# Reshaping a minibinder against a C3HC-type domain protein

Our target is a C3HC-type domain-containing protein from Cicadellinae.

Target sequence: MSSEIEEKHKVSGVIDLEFTKNDYLWEFTRYKTFTKWPFKTNAQCLPAKMAEAGWYCTNTDPDDPSAKCAFCLKELSGWERSDEPWAEHSKHNDQCPFVKLGKPERDCTVANMFHLLEARMLKILEVQHQENLRKLEERRMKIVTEIKKKYKQSM

Starting binder: MEELERLIRDPEGLMKIFEFLRGLPDEKLEEAIEIVKKARNSTDDPYTQFVLQFAESKLERRAFKAEEARQ

Predicted complex (target, then binder):
Amino acid sequence: MSSEIEEKHKVSGVIDLEFTKNDYLWEFTRYKTFTKWPFKTNAQCLPAKMAEAGWYCTNTDPDDPSAKCAFCLKELSGWERSDEPWAEHSKHNDQCPFVKLGKPERDCTVANMFHLLEARMLKILEVQHQENLRKLEERRMKIVTEIKKKYKQSM
Amino acid sequence: MEELERLIRDPEGLMKIFEFLRGLPDEKLEEAIEIVKKARNSTDDPYTQFVLQFAESKLERRAFKAEEARQ
Repeated sequence: MSSEIEEKHKVSGVIDLEFTKNDYLWEFTRYKTFTKWPFKTNAQCLPAKMAEAGWYCTNTDPDDPSAKCAFCLKELSGWERSDEPWAEHSKHNDQCPFVKLGKPERDCTVANMFHLLEARMLKILEVQHQENLRKLEERRMKIVTEIKKKYKQSM
Repeated sequence: MEELERLIRDPEGLMKIFEFLRGLPDEKLEEAIEIVKKARNSTDDPYTQFVLQFAESKLERRAFKAEEARQ
């Protein structure tokens, strides 16, 4: 059974494209991701305000708007017209390095942005590490289950 | 615009580009974007690339807002 365990987890390529894009460090790159965002007028969460607060669009369902922070990787869905992007950011992760910095890109120094890059890279590595640990535990449980199955059948 | 190119080439001037760009009139933004983009693509120095990417982001946002305001 362990020899039949699927080894085709094609995660690194997809994760690299979604989680390691350094382009999202930059506000205008994040702004450009909101082409399918439903709140383009008369809202607190306009695309420009979303990008300013560190969010880029991750919509996979047109009826459930979602966005992810480029710095802490927090993802929120279910956005509503009255949601204020900075307030939602700090409410759901007041430890985000961009929230703690407390100012938009236009007010940042080069040093500020370099520290944000560092924090983003460390967070990406942490997320990948935890996912690898989760996958190892899944494999362990599958192996245990199959061993128990074989032992029971041979009895 | 020759001043922008001079600041980019000068290691002591690189950080001064932001003050220069802040004073740039809106009609010069597209030219500035092209200069910065060309310089970013022609350097192998990661620090210079990072600074120029930052400048490019600021310029592109300003150019977009300036175009939006004309409509």

Every structure and change in binding here comes from computation, not measurement.

## Along the binder's fourth helix

We begin with two swaps, F to L at position 50 and F to M at position 64. Binder F50 nestles among target L25, W26, V110, M113, F114 and L117, while F64 rests on target F28 and Y31. The pair is predicted to be very damaging, and no reliable complex emerges. Lost aromatic surface may be responsible, though we cannot say at which site.

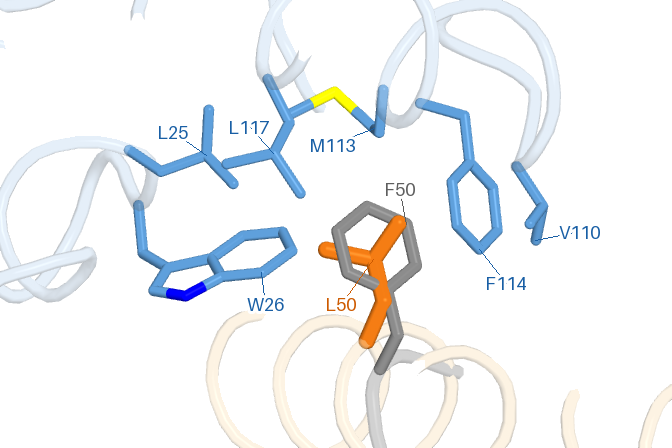
F to L at position 50 near target W26, M113 and F114, with the old side chain gray, the new one orange and target residues blue. Dashes in these pictures mark polar contacts in a single prediction; some don't hold up in repeat predictions, and the text doesn't count them.

Next comes S to N at position 57, where the serine lies against target W26 and hydrogen-bonds to E105. This swap is predicted to be damaging. The binder's placement becomes uncertain, perhaps because the space is too tight for an amide.

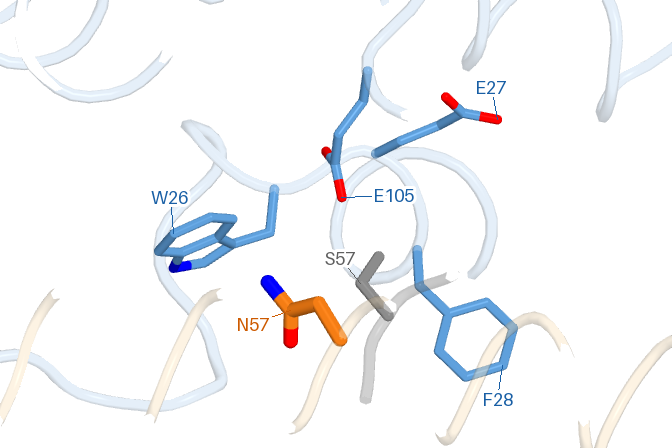
S to N at position 57, with target W26 and E105.

Now we try K to H at position 58 and R to K at position 61. The old lysine hydrogen-bonds to the backbone of target R106, and the arginine grazes E27 and F28. These swaps are predicted to be tolerated, with little net change, so the parent stays. Binder K61 gains a salt bridge to target E27 but sits near positive R106, and H58 only brushes E105. Gains and losses may cancel.

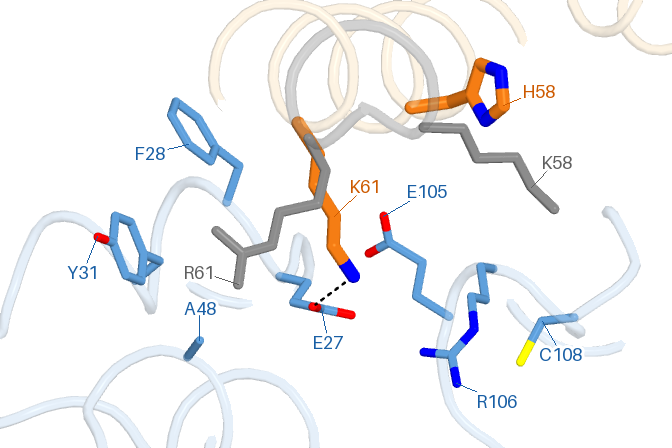
K to H at position 58 and R to K at position 61, with target E27, E105 and R106.

We return to that arginine with R to F at position 61, adding F to L at position 64, the site facing target F28 and Y31. The combination is predicted to be advantageous and becomes the parent. Binder F61 spreads across target E27, F28, Y31 and A48, while L64 keeps Y31. A ring plausibly suits this aromatic patch better than a flexible, charged chain.

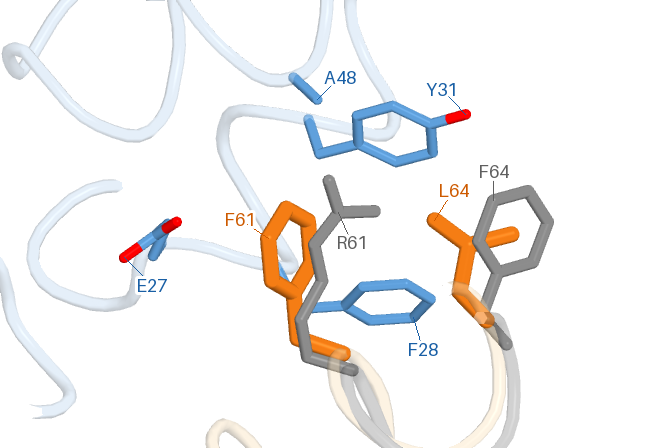
R to F at position 61 and F to L at position 64, with target F28, Y31 and A48.

Our next variant has R to K at position 22, which has no lasting target contact, and K to R at position 58, which leans on target R106. It is predicted to be advantageous, and we keep both swaps. Binder K22 still has no partner, while R58 lies against target E105. Arginine may suit that acidic neighbor, but its contribution is not isolated.

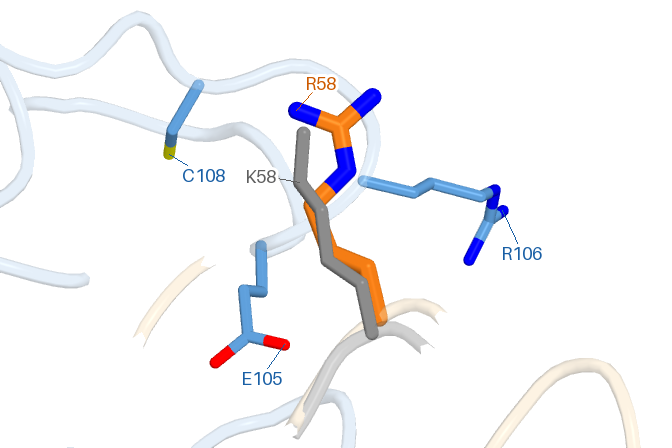
K to R at position 58, with target E105 and R106.

Then come Q to D at position 53, E to Q at position 60 and K to M at position 65. Binder Q53 hydrogen-bonds to target W26, E60 touches F28, and K65 sits near the like-charged R106. Together they are predicted to be advantageous, giving a new parent. Binder D53 hydrogen-bonds to target T20 and the backbone of K21, Q60 keeps F28, and M65 skims A48. Both the new bonds and the relief of repulsion could help.

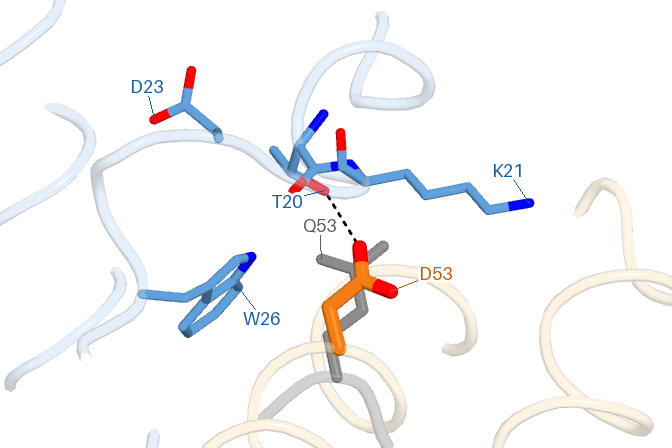
Q to D at position 53, with target T20, K21 and W26.

## The hydrophobic patch and its rim

Consider Q to V at position 49, F to M at position 50 and S to F at position 57. Binder Q49 grazes target L17 and E18, F50 fills the hydrophobic patch, and S57 hydrogen-bonds to E105 and the backbone of E27 and F28. This set is predicted to be severely damaging. The model cannot settle on a complex; losing the ring at 50 and crowding position 57 are both plausible causes.

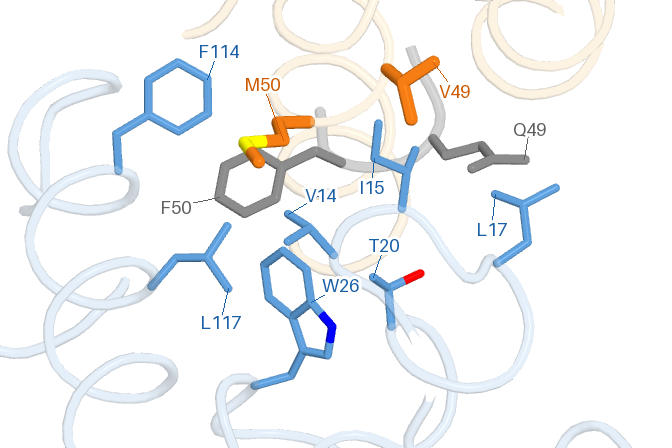
Q to V at position 49 and F to M at position 50, with target L17, W26 and F114.

Another variant combines F to Y at position 50, V to L at position 51 and F to Y at position 61. The first two sites share target V110, and the third covers F28 and Y31. The result is predicted to be highly damaging, with no trustworthy arrangement. A buried hydroxyl at 50 or extra bulk at 51 might explain it.

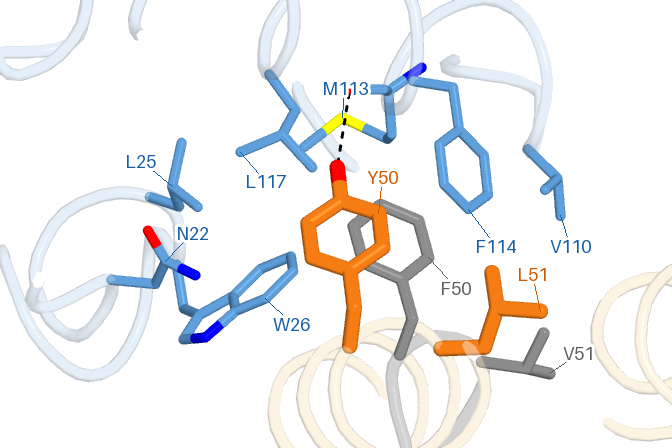
F to Y at position 50 and V to L at position 51, with target W26, V110 and F114.

On the third helix, we make R to Y at position 40 and N to D at position 41. Binder R40 forms a salt bridge with target E18, and both old residues contact K21. These swaps are predicted to be very damaging. Neither new residue holds on to the target, and binder D53 loses its bond to T20, suggesting that this polar rim helps seat the binder.

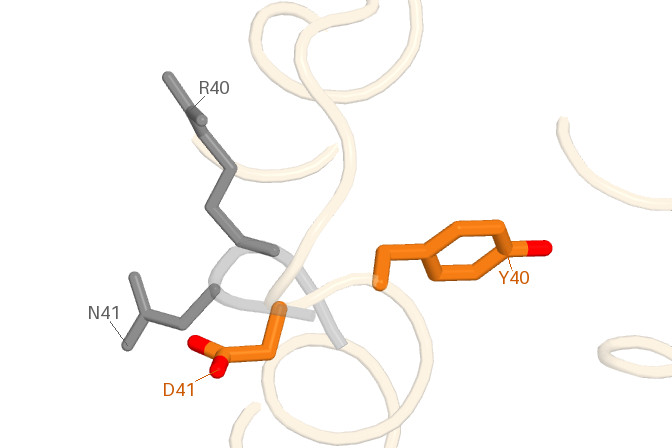
R to Y at position 40 and N to D at position 41, with the old binder laid onto the new pose and no target residue near enough to draw.

What about R to L at position 58 with Q to T at position 60? The arginine touches target E105 and hydrogen-bonds to the backbone of R106; the glutamine rests on F28. The pair is predicted to be strongly damaging, and leaves the pose unresolved. Leucine cannot donate that side-chain hydrogen bond, which may be part of the reason.

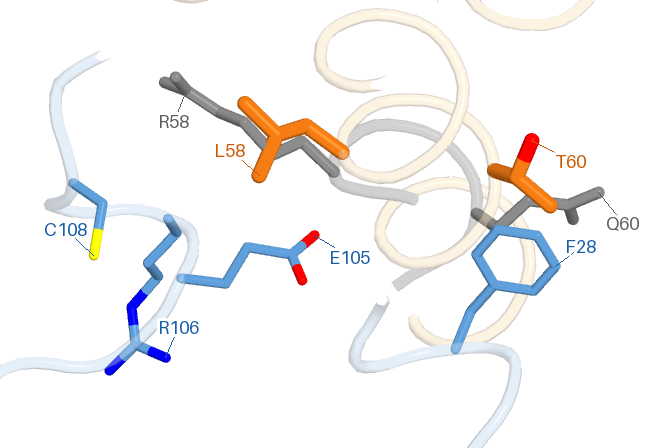
R to L at position 58 and Q to T at position 60, with target F28, E105 and R106.

## Around target W26 and V110

Here we take P to A at position 46, beside target L17, and F to Y at position 54, whose ring meets W26, E105, C108, T109, V110 and M113. The variant is predicted to be damaging. Binder A46 loosens its contact with L17, while Y54 adds hydrogen bonds to the backbone of E105 and C108. The contacts give no clear explanation, though burying a hydroxyl can cost more than its bonds repay.

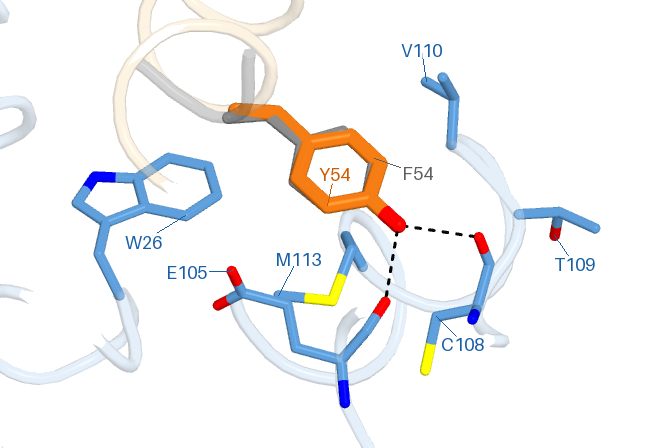
F to Y at position 54, with target W26, E105 and C108.

We revisit that ring with F to V at position 54, alongside D to S at position 53, which holds target T20 and K21. This is also predicted to be damaging. Binder V54 reaches only W26 and M113, and S53 loses the aspartate's hydrogen bonds. Both side chains may be too short.

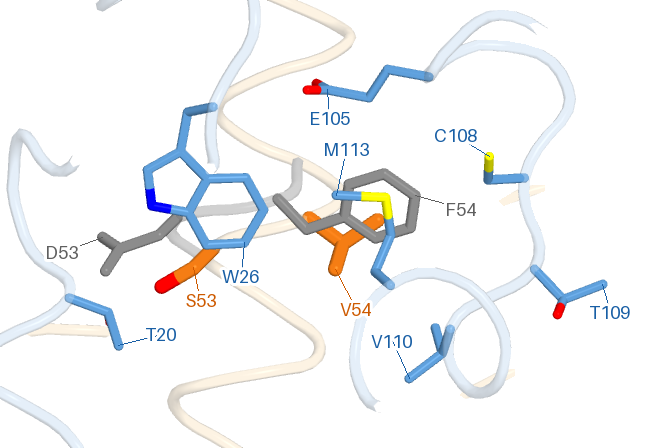
D to S at position 53 and F to V at position 54, with target T20, W26 and M113.

A single swap follows, V to A at position 51, against target V110. It is predicted to be advantageous, and we carry it forward. Alanine keeps that contact, and binder R58 gains salt bridges to target E27 and E105, although some hydrogen bonds elsewhere disappear. Less bulk probably lets the helix settle more comfortably.

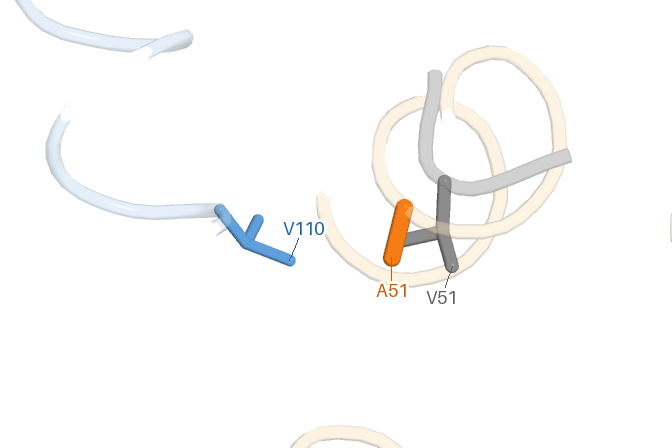
V to A at position 51, with target V110.

## Across the binding face

Now we combine F to P at position 18, Y to A at position 47 and F to Y at position 61. Binder F18 touches target V110, Y47 has no persistent partner, and F61 covers E27, F28 and Y31. The trio is predicted to be advantageous and becomes the parent. Contacts at these sites hardly change, but salt bridges appear from binder K22 to target D107 and from binder E56 to target K21. The benefit may be indirect. Tyrosine at 61 is evidently acceptable here, so its earlier appearance with swaps at 50 and 51 casts more suspicion on those two.

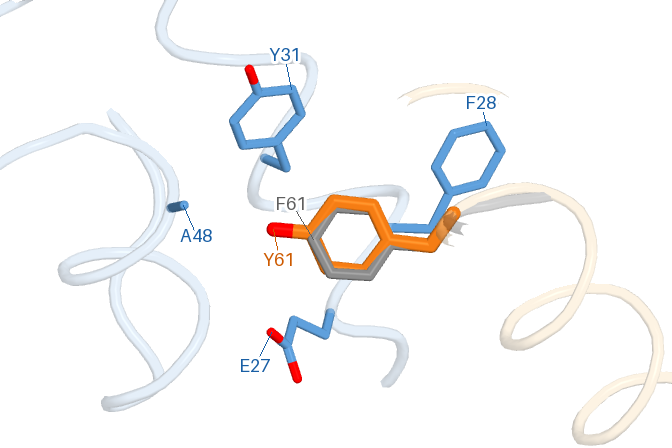
F to Y at position 61, with target E27, F28 and Y31.

Next are A to W at position 51, D to Y at position 53 and Y to I at position 61. The alanine meets target V110, the aspartate now only skims F19, K21 and W26, and the tyrosine covers the F28 and Y31 patch. The prediction is that this is very damaging. Binder Y53 gains contact, but I61 loses target Y31, and binder M15 and P18 leave V110. Tryptophan may wedge the second helix away.

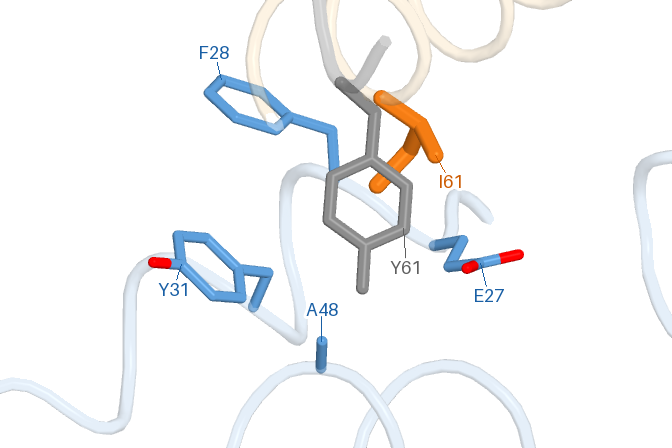
Y to I at position 61, with target E27, F28 and Y31.

We then try F to M at position 50, F to V at position 54 and E to Y at position 56, replacing the rings flanking target W26 and the bridge to K21. This is predicted to be severely damaging. The binder shifts: M50 loses target F19, L25 and W26, V54 retains just W26 and M113, and Y56 finds no partner. An underfilled core is a likely contributor.

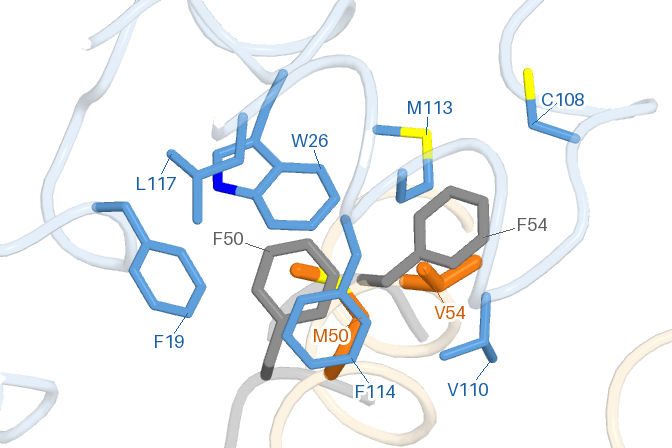
F to M at position 50 and F to V at position 54, with target W26, M113 and F114.

Take D to F at position 53, R to E at position 58 and L to Q at position 64. Binder D53 lightly brushes target W26 and its neighbors, R58 bridges E27 and E105, and L64 rests on F28 and Y31. These swaps are predicted to be highly damaging, and no dependable complex forms. Placing a negative charge between two glutamates is a likely culprit, though it is not tested alone.

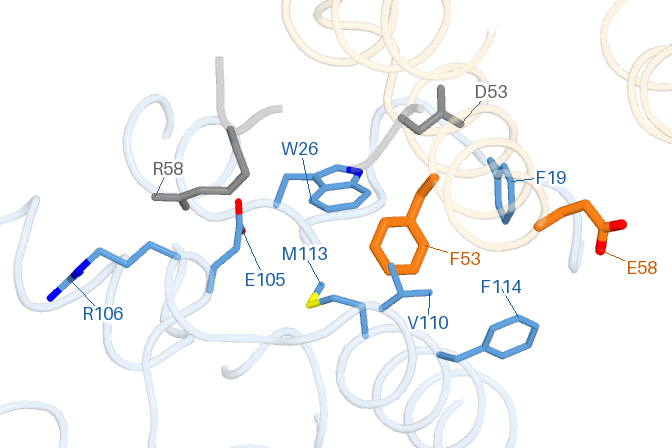
D to F at position 53 and R to E at position 58, with target W26, E105 and R106.

## What the target asks for

The best design is the parent formed by the swaps at positions 18, 47 and 61. It has a confidently modelled interface and is predicted to bind far better than the starting binder.

Final binder: MEELERLIRDPEGLMKIPEFLKGLPDEKLEEAIEIVKKARNSTDDPATQFALDFAESRLQYRALMAEEARQ

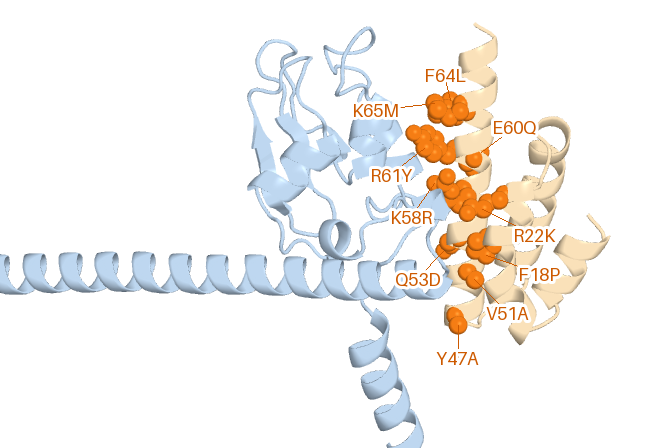
The final complex, with the target pale blue, the binder pale orange and side chains that differ from the start as orange spheres.

The predictions favor phenylalanines at binder positions 50 and 54, filling the hydrophobic patch around target W26, V110 and M113. Nearby, they favor small residues: alanine at 51 and serine at 57. Target F28 and Y31 appear to want an aromatic ring at binder position 61, supported by leucine at 64.

Around this core, the favored design matches charges, with binder R58 between target E27 and E105, binder K22 at D107, and binder E56 at K21. The predictions also favor keeping binder R40 and N41.

They argue against shrinking or hydroxylating the core rings, enlarging 51 or 57, and putting leucine or an acid at 58. Most of these lessons rest on grouped swaps; only those at positions 51 and 57 have support from a swap made alone.